The target was an integrase from Stenotrophomonas, possibly a single domain of it.

Target sequence: MAAPLKPKEKAALLAAHGASDHTLHRTANGFAPSNRPEKLFTRRVMNWLDERVLIRYDDPQLPRKATLTDLGLAAAEAEIAKARDLALTA

Starting nanobody (VHH), numbered sequentially along the chain: ELQLVESGGGLVQAGGSLTVSCAASGFSVSTAGMGWSRQAPGKERELVAGITLDTVTFYADTVKGRFTISRDNAKNTLYLQMNSLKPEDTAMYYCARWTRRRGGGGFYVYWGQGTQVTVSG

Co-folded model of the target and the binder:
């Protein structure tokens, strides 16, 4: 049985997907996409994604950027399709 | 040494089913992100299915509902079950493994040799 993405991890993938560079940038308060700086994600959420190769850090010891991998992009697009399908059935 | 060996490709009629396999050696399929990509003549390589080390699965829209990725840890093998095949599914299918660079900061993608799937129709 496939495991579902957890809500915060799903939100981080979608936030990265929505950014033009598919990247979350480190700020003083967490990682955020440049187009939605209020969408903040903790290092714990980001590490969960990195461990699963859904994102890649630029520098693992002091990351400043986290970018979707090909695997992460596919995961984000699958979640977008799920949300679109649910909206269409309403 | 890491190796990925695909098999199970062949010729199948439209509407038919086929399973391709990827035998892994040098690592456990349960410890890595893996996936299937395909490349048709004259087209760019497309990731069609992925699976994380903790079994989160996802699919390209073009194959959603028709393809299923899975793995068998005892056989150390990744599978792609393809149902309701269409002529546009014709491609070389490649197994892929995302491998963390030592020290972090990126990954390598290891590819197998590919197995040809041809859907006539």
């Amino acid at each position: 049985m496939a495991a579902p993405l957890k809500p915060k991890e799903k939100a981080a993938l979608l936030a990265a997907h929505g950014a033009s560079d598919h990247t979350l940038h480190r700020t003083a308060n967490g990682f955020a996409p440049s187009n939605r700086p209020e969408k903040l994600f903790t290092r714990r959420v980001m590490n969960w994604l990195d461990e699963r190769v859904l994102i890649r850090y630029d520098d693992p010891q002091l990351p400043r950027k986290a970018t979707l991998t090909d695997l992460g992009l596919a995961a984000a697009e699958a979640e977008i399709a799920k949300a679109r399908d649910l909206a269409l059935t309403a | 040494e890491l190796q990925l060996v695909e098999s199970g490709g062949g010729l199948v009629q439209a509407g038919g089913s086929l399973t391709v396999s990827c035998a892994a050696s040098g690592f456990s399929v349960s410890t890595a992100g893996m996936g299937w990509s395909r490349q048709a003549p004259g087209k760019e390589r497309e990731l069609v299915a992925g699976i994380t080390l903790d079994t989160v699965t996802f699919y390209a829209d073009t194959v959603k509902g028709r393809f299923t990725i899975s793995r068998d840890n005892a056989k150390n093998t990744l599978y792609l079950q393809m149902n309701s095949l269409k002529p546009e599914d014709t491609a070389m299918y490649y197994c892929a493994r995302w491998t963390r660079r030592r020290g972090g900061g990126g990954f390598y993608v290891y590819w197998g040799q590919g197995t040809q799937v041809t859907v006539s129709g």

All structures and binding effects were computed rather than measured, and the predictions could be mistaken.

The T55M+G105W variant was predicted to bind the target worse than the starting design. In CDR2, T55 had formed a backbone hydrogen bond with target A3, while G105 in CDR3 had only grazed target Y57, D58 and P60. The variant could not be placed reliably on the target, so its contacts offered no explanation, and neither replacement could be singled out. The starting design remained the current lead.

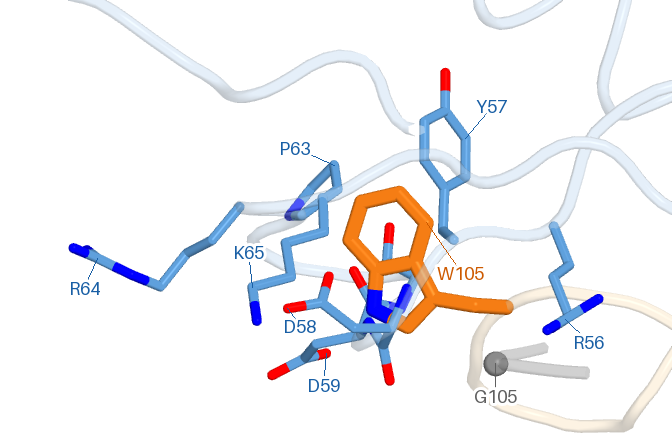
G105W, with the variant laid onto the earlier pose, showing the old residue in gray, the new side chain in orange and target residues, including Y57, D58 and P60, in blue. These views use one predicted model apiece and draw its polar contacts as dashes; only those that persist from model to model count as bonds in the text.

The F107Y variant was expected to bind far more avidly than the current lead. The CDR3 ring still lay against target V53, R56 and T69, but tyrosine also reached target D70 and hydrogen-bonded to its backbone and side chain. Binder W98 gained a hydrogen bond to D70 too, while binder F58 lost contact with target L54. The added hydroxyl probably satisfied polar groups that phenylalanine could not. F107Y was carried forward.

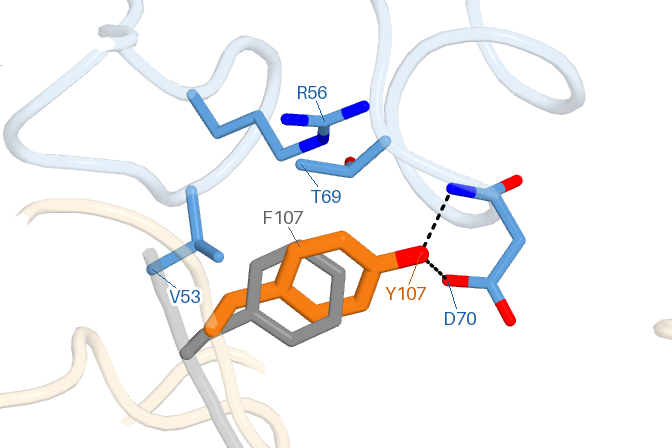
F107Y beside target V53, R56, T69 and D70.

V56I+W98Y likely made the nanobody a tighter binder than the current lead, according to the prediction. In CDR2, I56 kept valine's contacts with target A3 and L5 and extended to W48, plausibly burying more nonpolar surface. In CDR3, Y98 stayed against target V53 and L71 but gave up tryptophan's hydrogen bond to D70, and binder Y107 lost its bond to that same side chain. Neither replacement was tested alone, so the gain belonged to the pair, and both were kept.

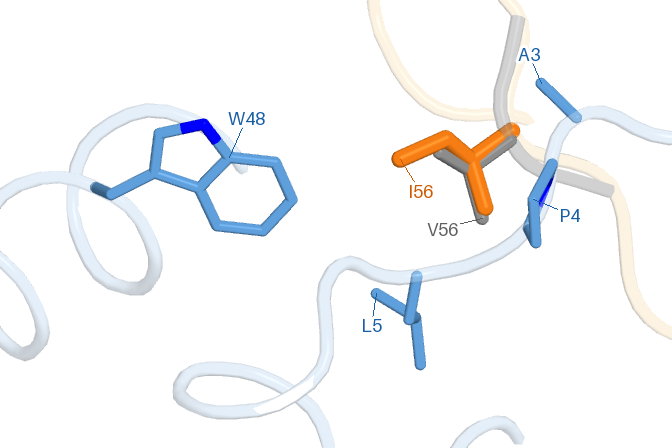
V56I with target A3, P4, L5 and W48.

The binder was modified through L53I, and its predicted affinity held steady. Leucine at this CDR2 position had only brushed target E51 and R52, whereas isoleucine rested against R52. Moving the branch point of a similarly sized nonpolar side chain apparently mattered little, and L53 was retained.

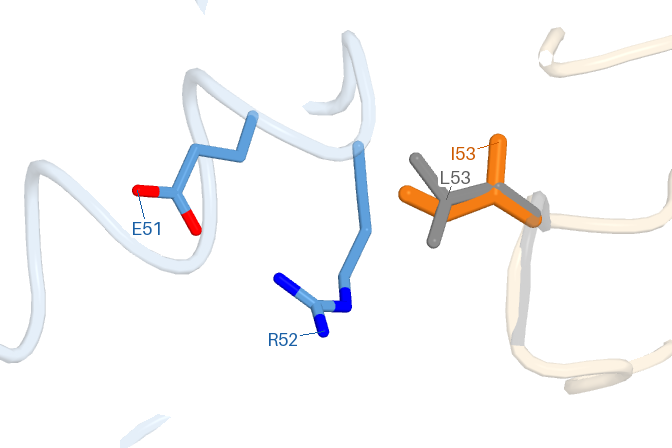
L53I near target E51 and R52.

The T52M variant was predicted to bind far worse than the current lead. Threonine in CDR2 had sat against target R52, while the longer methionine left that residue and touched target L5 and L54. The new hydrophobic contacts did not compensate, which suggested that a compact side chain fitted here better. T52 stayed.

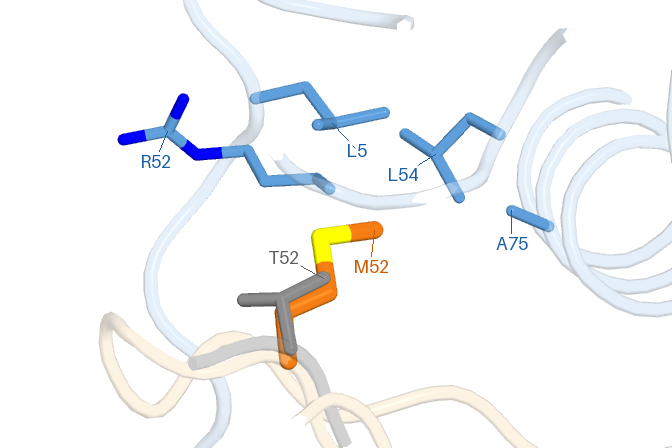
T52M among target L5, R52, L54 and A75.

The T52D variant was expected to bind far less avidly than the current lead. Aspartate might have paired with target R52, which threonine had contacted, but no dependable bound arrangement emerged to explain the result. Taken with the methionine variant, this hinted that threonine's small, branched, uncharged side chain mattered as a whole. The replacement was dropped.

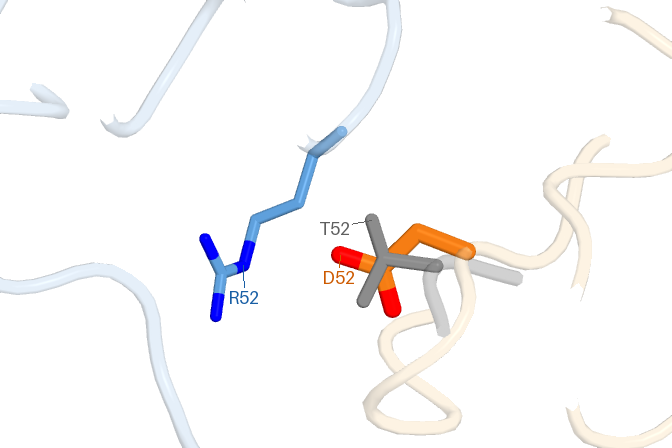
T52D and target R52.

R100S likely left the binder neither tighter nor looser than the current lead in the model. Arginine in CDR3 had contacted target D50 and E51 and formed a salt bridge with D50, whereas serine scarcely reached target D50, V53 and I55. A backbone hydrogen bond between binder G106 and target Y57 also disappeared. Both interactions seemed dispensable, perhaps because water competes well for surface polar groups. With no gain, R100 was kept.

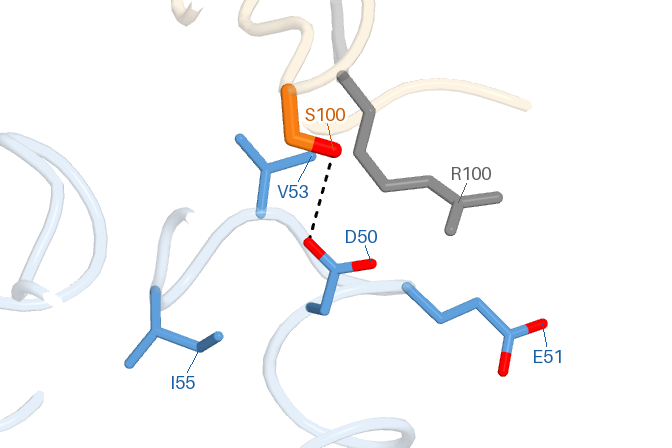
R100S alongside target D50, E51, V53 and I55.

With Y98F+R100Y, the binder's computed affinity fell below that of the current lead. F98 kept target L71 but lost V53. Y100 exchanged the salt bridge to target D50 for a hydrogen bond and touched target R56 in place of E51, and binder G106 again lost its backbone bond. Since serine had been tolerated at position 100, the missing salt bridge seemed an insufficient explanation. Either the lost hydroxyl at 98 or the new ring at 100 could have been responsible, and neither replacement was kept.

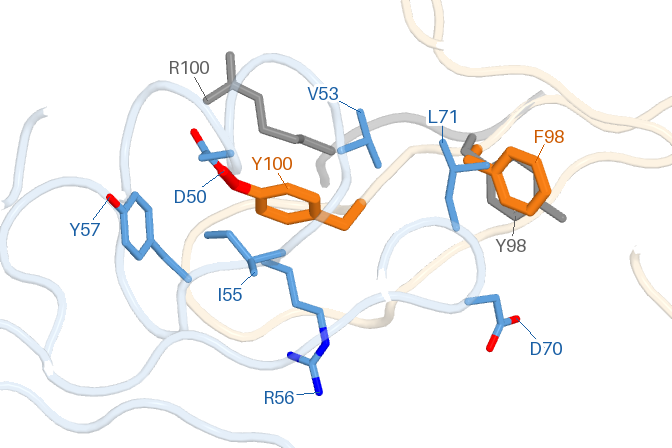
Y98F+R100Y, with the old binder laid onto the new pose, near target D50, V53, R56 and L71.

The D54Y variant bound the target worse than the current lead in the prediction. Aspartate in CDR2 had formed a salt bridge with target R52. Tyrosine still touched R52 and added a hydrogen bond to target E51, but a neutral ring was probably a poor substitute for a negative charge beside that arginine. D54 was retained.

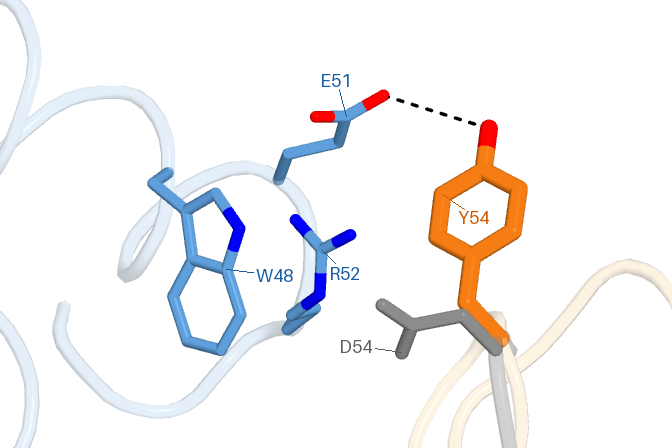
D54Y with target W48, E51 and R52.

The F58Y variant was expected to bind far less avidly than the current lead. Phenylalanine in CDR2 had covered target L71, A74 and A75, a nonpolar helix face. Tyrosine kept the alanines but traded L71 for target L54. Its hydroxyl found no hydrogen-bond partner, so the cost of burying a polar group was a plausible cause. The same chemical change had helped at binder position 107, where a partner was available. F58 stayed.

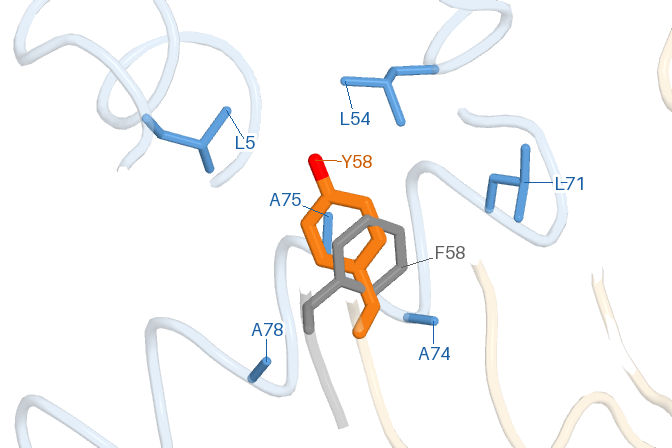
F58Y among target L54, L71, A74 and A75.

I56R+G105S likely made the nanobody a far looser binder than the current lead, as modelled. R56 of the binder still touched target L5 and W48 and hydrogen-bonded to the backbone of A3 and P4, but it brought a positive charge close to target R52. S105 settled against target D58, which glycine had only skimmed. Repulsion at a site formerly filled by isoleucine was a reasonable explanation, although the serine's share was unknown. Both were discarded.

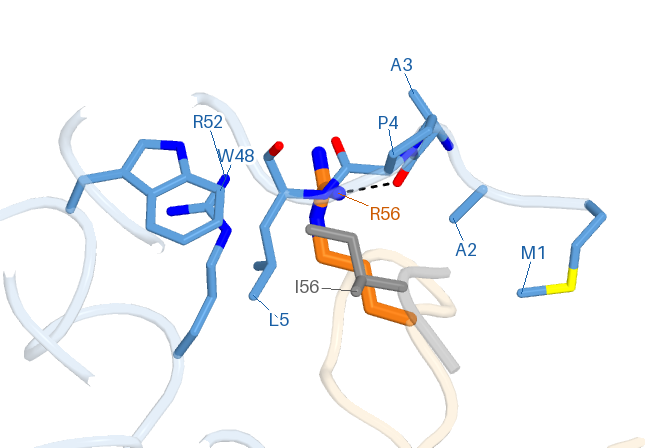
I56R near target A3, P4, L5, W48 and R52.

The binder was altered through Y98F+G105A, and its predicted affinity fell. F98 preserved tyrosine's contacts with target V53 and L71, and A105 met target D58. Binder Y107 regained a hydrogen bond to the target D70 side chain, while binder G106 lost its bond to target Y57. These contacts did not clearly explain the decline. Both variants carrying Y98F had now fared worse, which suggested a use for the hydroxyl without isolating it. The current lead was unchanged.

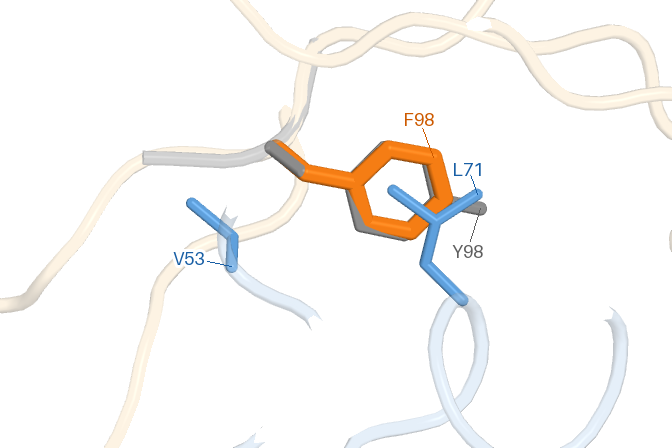
Y98F beside target V53 and L71.

The Y107R variant was predicted to bind about as well as the current lead. Tyrosine had contacted target V53, R56 and T69 and bonded to the D70 backbone, yet arginine made no lasting contact. Binder Y108 moved against target R56, and the backbone bond from binder G106 was lost. CDR3 may have compensated by rearranging, so tyrosine's hydrogen bond seemed only one way to improve on phenylalanine. Y107 was kept.

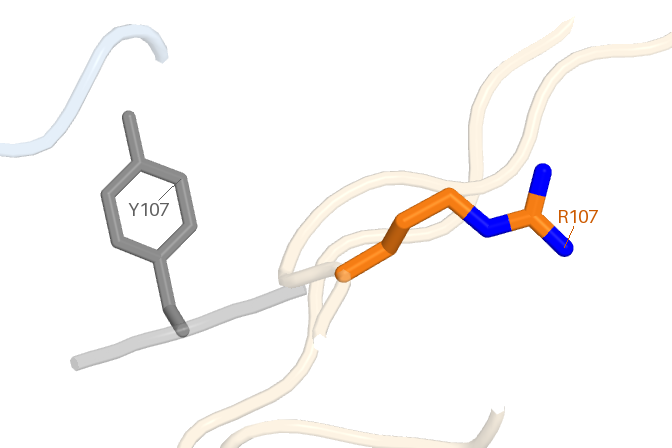
Y107R, with the old binder laid onto the new pose and no target residue near enough to be drawn.

The G33N variant was expected to bind more avidly than the current lead. Glycine in CDR1 had made only glancing contact with target L71. Asparagine hydrogen-bonded to the backbone of target E51 and lay against R52, which binder L53 now contacted as well. A modest polar side chain apparently filled unused space within reach of the target's main chain. G33N was carried forward.

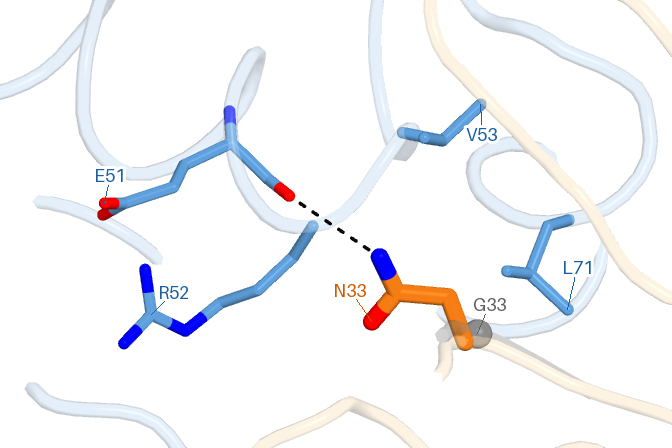
G33N with target E51, R52, V53 and L71.

G50E+I56Y was predicted to make the nanobody a far looser binder than the current lead. In CDR2, E50 pressed a charged side chain against target L71, which glycine had hardly touched. Y56 kept target L5 but left A3 and W48 for A75 and a hydrogen bond with E79. Binder F58 gained target L54, but G106 and Y107 in CDR3 lost their bonds to the target backbone, and Y107 also left target R56. The added bulk may have shifted the whole binder, though neither replacement could be blamed alone. Both were dropped.

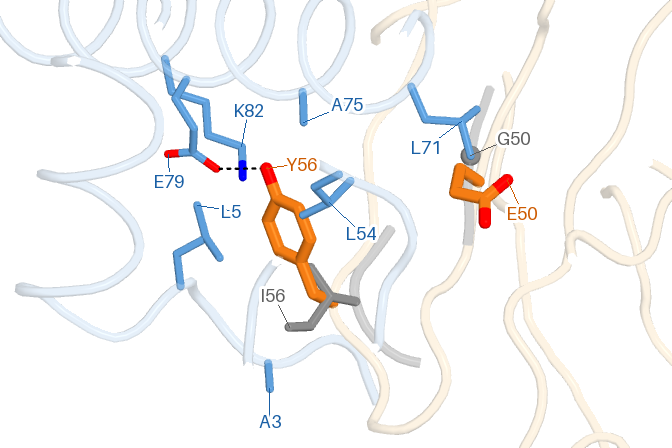
G50E+I56Y among target A3, L5, L71, A75 and E79.

When the binder was modified through N33R, its computed affinity fell sharply. Arginine preserved asparagine's hydrogen bond to the target E51 backbone and its contact with R52, and added target V53, so no lost contact explained the result. Crowding, or a positive charge next to target R52, was a possible cause. N33 stayed.

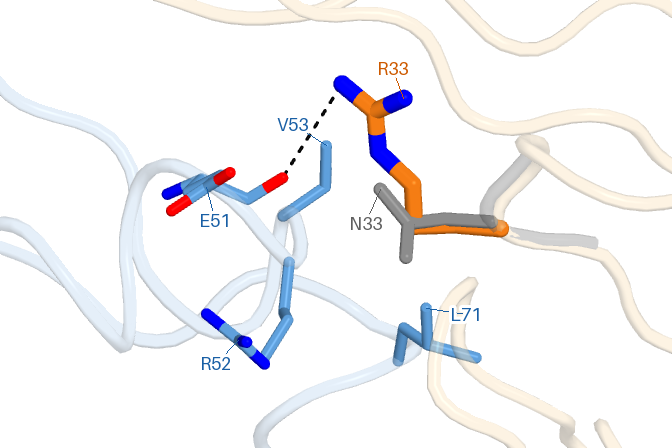
N33R beside target E51, R52, V53 and L71.

The N33D+F58G variant was predicted to bind far worse than the current lead. D33 touched target R52 and V53 but lost the bond to the E51 backbone, consistent with aspartate lacking asparagine's donor group. G58 left the target helix around A74 and A75 largely uncovered. Other contacts shifted: binder Y59 gained a backbone bond with target A74, while binder L53 left target R52 and binder Y107 lost its bond to target D70. Either replacement could have been costly, and neither was kept.

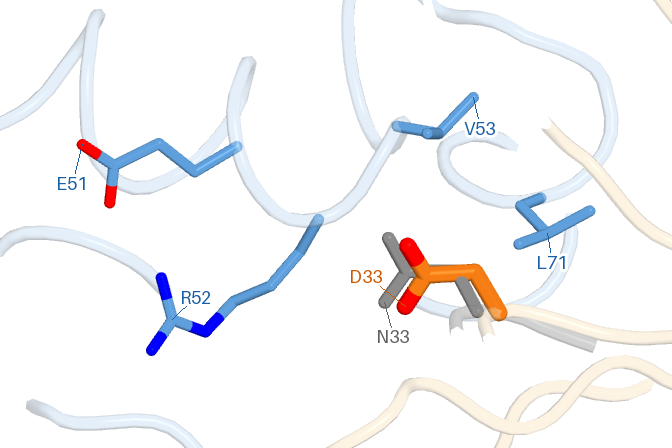
N33D near target E51, R52, V53 and L71.

The N33T+R100K variant was expected to bind less avidly than the current lead. T33 stayed against target R52 but hydrogen-bonded to its backbone instead of that of E51. K100 formed salt bridges with both target D50 and E51, and binder F58 picked up target L54. Given the earlier tolerance of serine at position 100, the altered bond at 33 seemed the likelier cause, but it was not tested separately. The current lead stood.

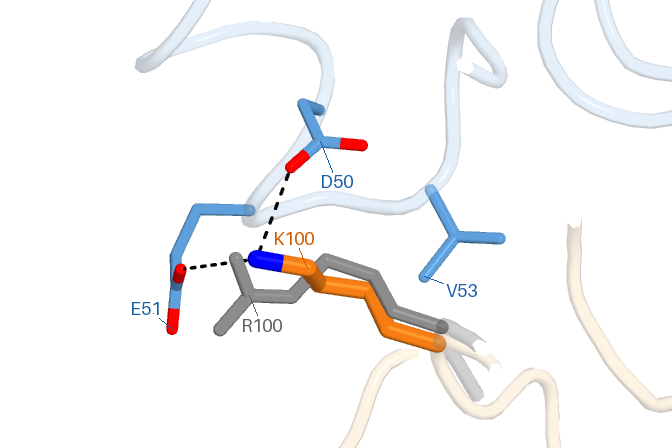
R100K with target D50, E51 and V53.

The best design overall carried G33N+V56I+W98Y+F107Y and was predicted to bind far better than the starting nanobody.

Final sequence: ELQLVESGGGLVQAGGSLTVSCAASGFSVSTANMGWSRQAPGKERELVAGITLDTITFYADTVKGRFTISRDNAKNTLYLQMNSLKPEDTAMYYCARYTRRRGGGGYYVYWGQGTQVTVSG

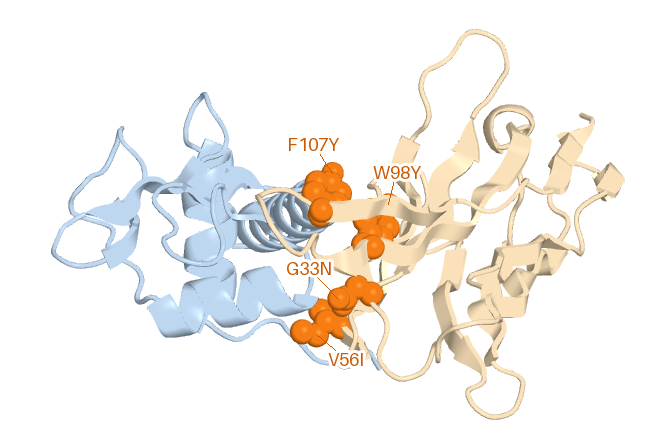
The final complex, with the target in pale blue, the binder in pale orange and the side chains that differ from the start as orange spheres.

The predictions favored a binder that surrounded target R52 with compact, complementary side chains: an amide at position 33 to bond with the neighboring backbone, threonine at 52 and a negative charge at 54. The target's nonpolar surfaces were best served by phenylalanine at binder position 58, against target L71, A74 and A75, and by the pairing of binder I56, against target A3, L5 and W48, with binder Y98, against target V53 and L71.

At binder position 107, tyrosine reaching the target D70 backbone was strongly preferred to phenylalanine, although arginine was tolerated. The salt bridge from binder R100 appeared optional. The framework also contributed modelled contacts that were never varied, with L47 against target L71 and salt bridges from D61 and K64 to target R84 and D85, respectively.

The predictions disfavored arginine at binder position 33, methionine or aspartate at 52, and tyrosine at 54 or 58. Paired replacements argued less directly against a charged or aromatic residue at 56, glutamate at 50, anything larger than glycine at 105, and removal of the ring at 58 or the hydroxyl at 98. Extra contacts alone were a poor guide: the favored designs gave added polar groups a partner, kept nonpolar patches nonpolar and held positive charge away from target R52.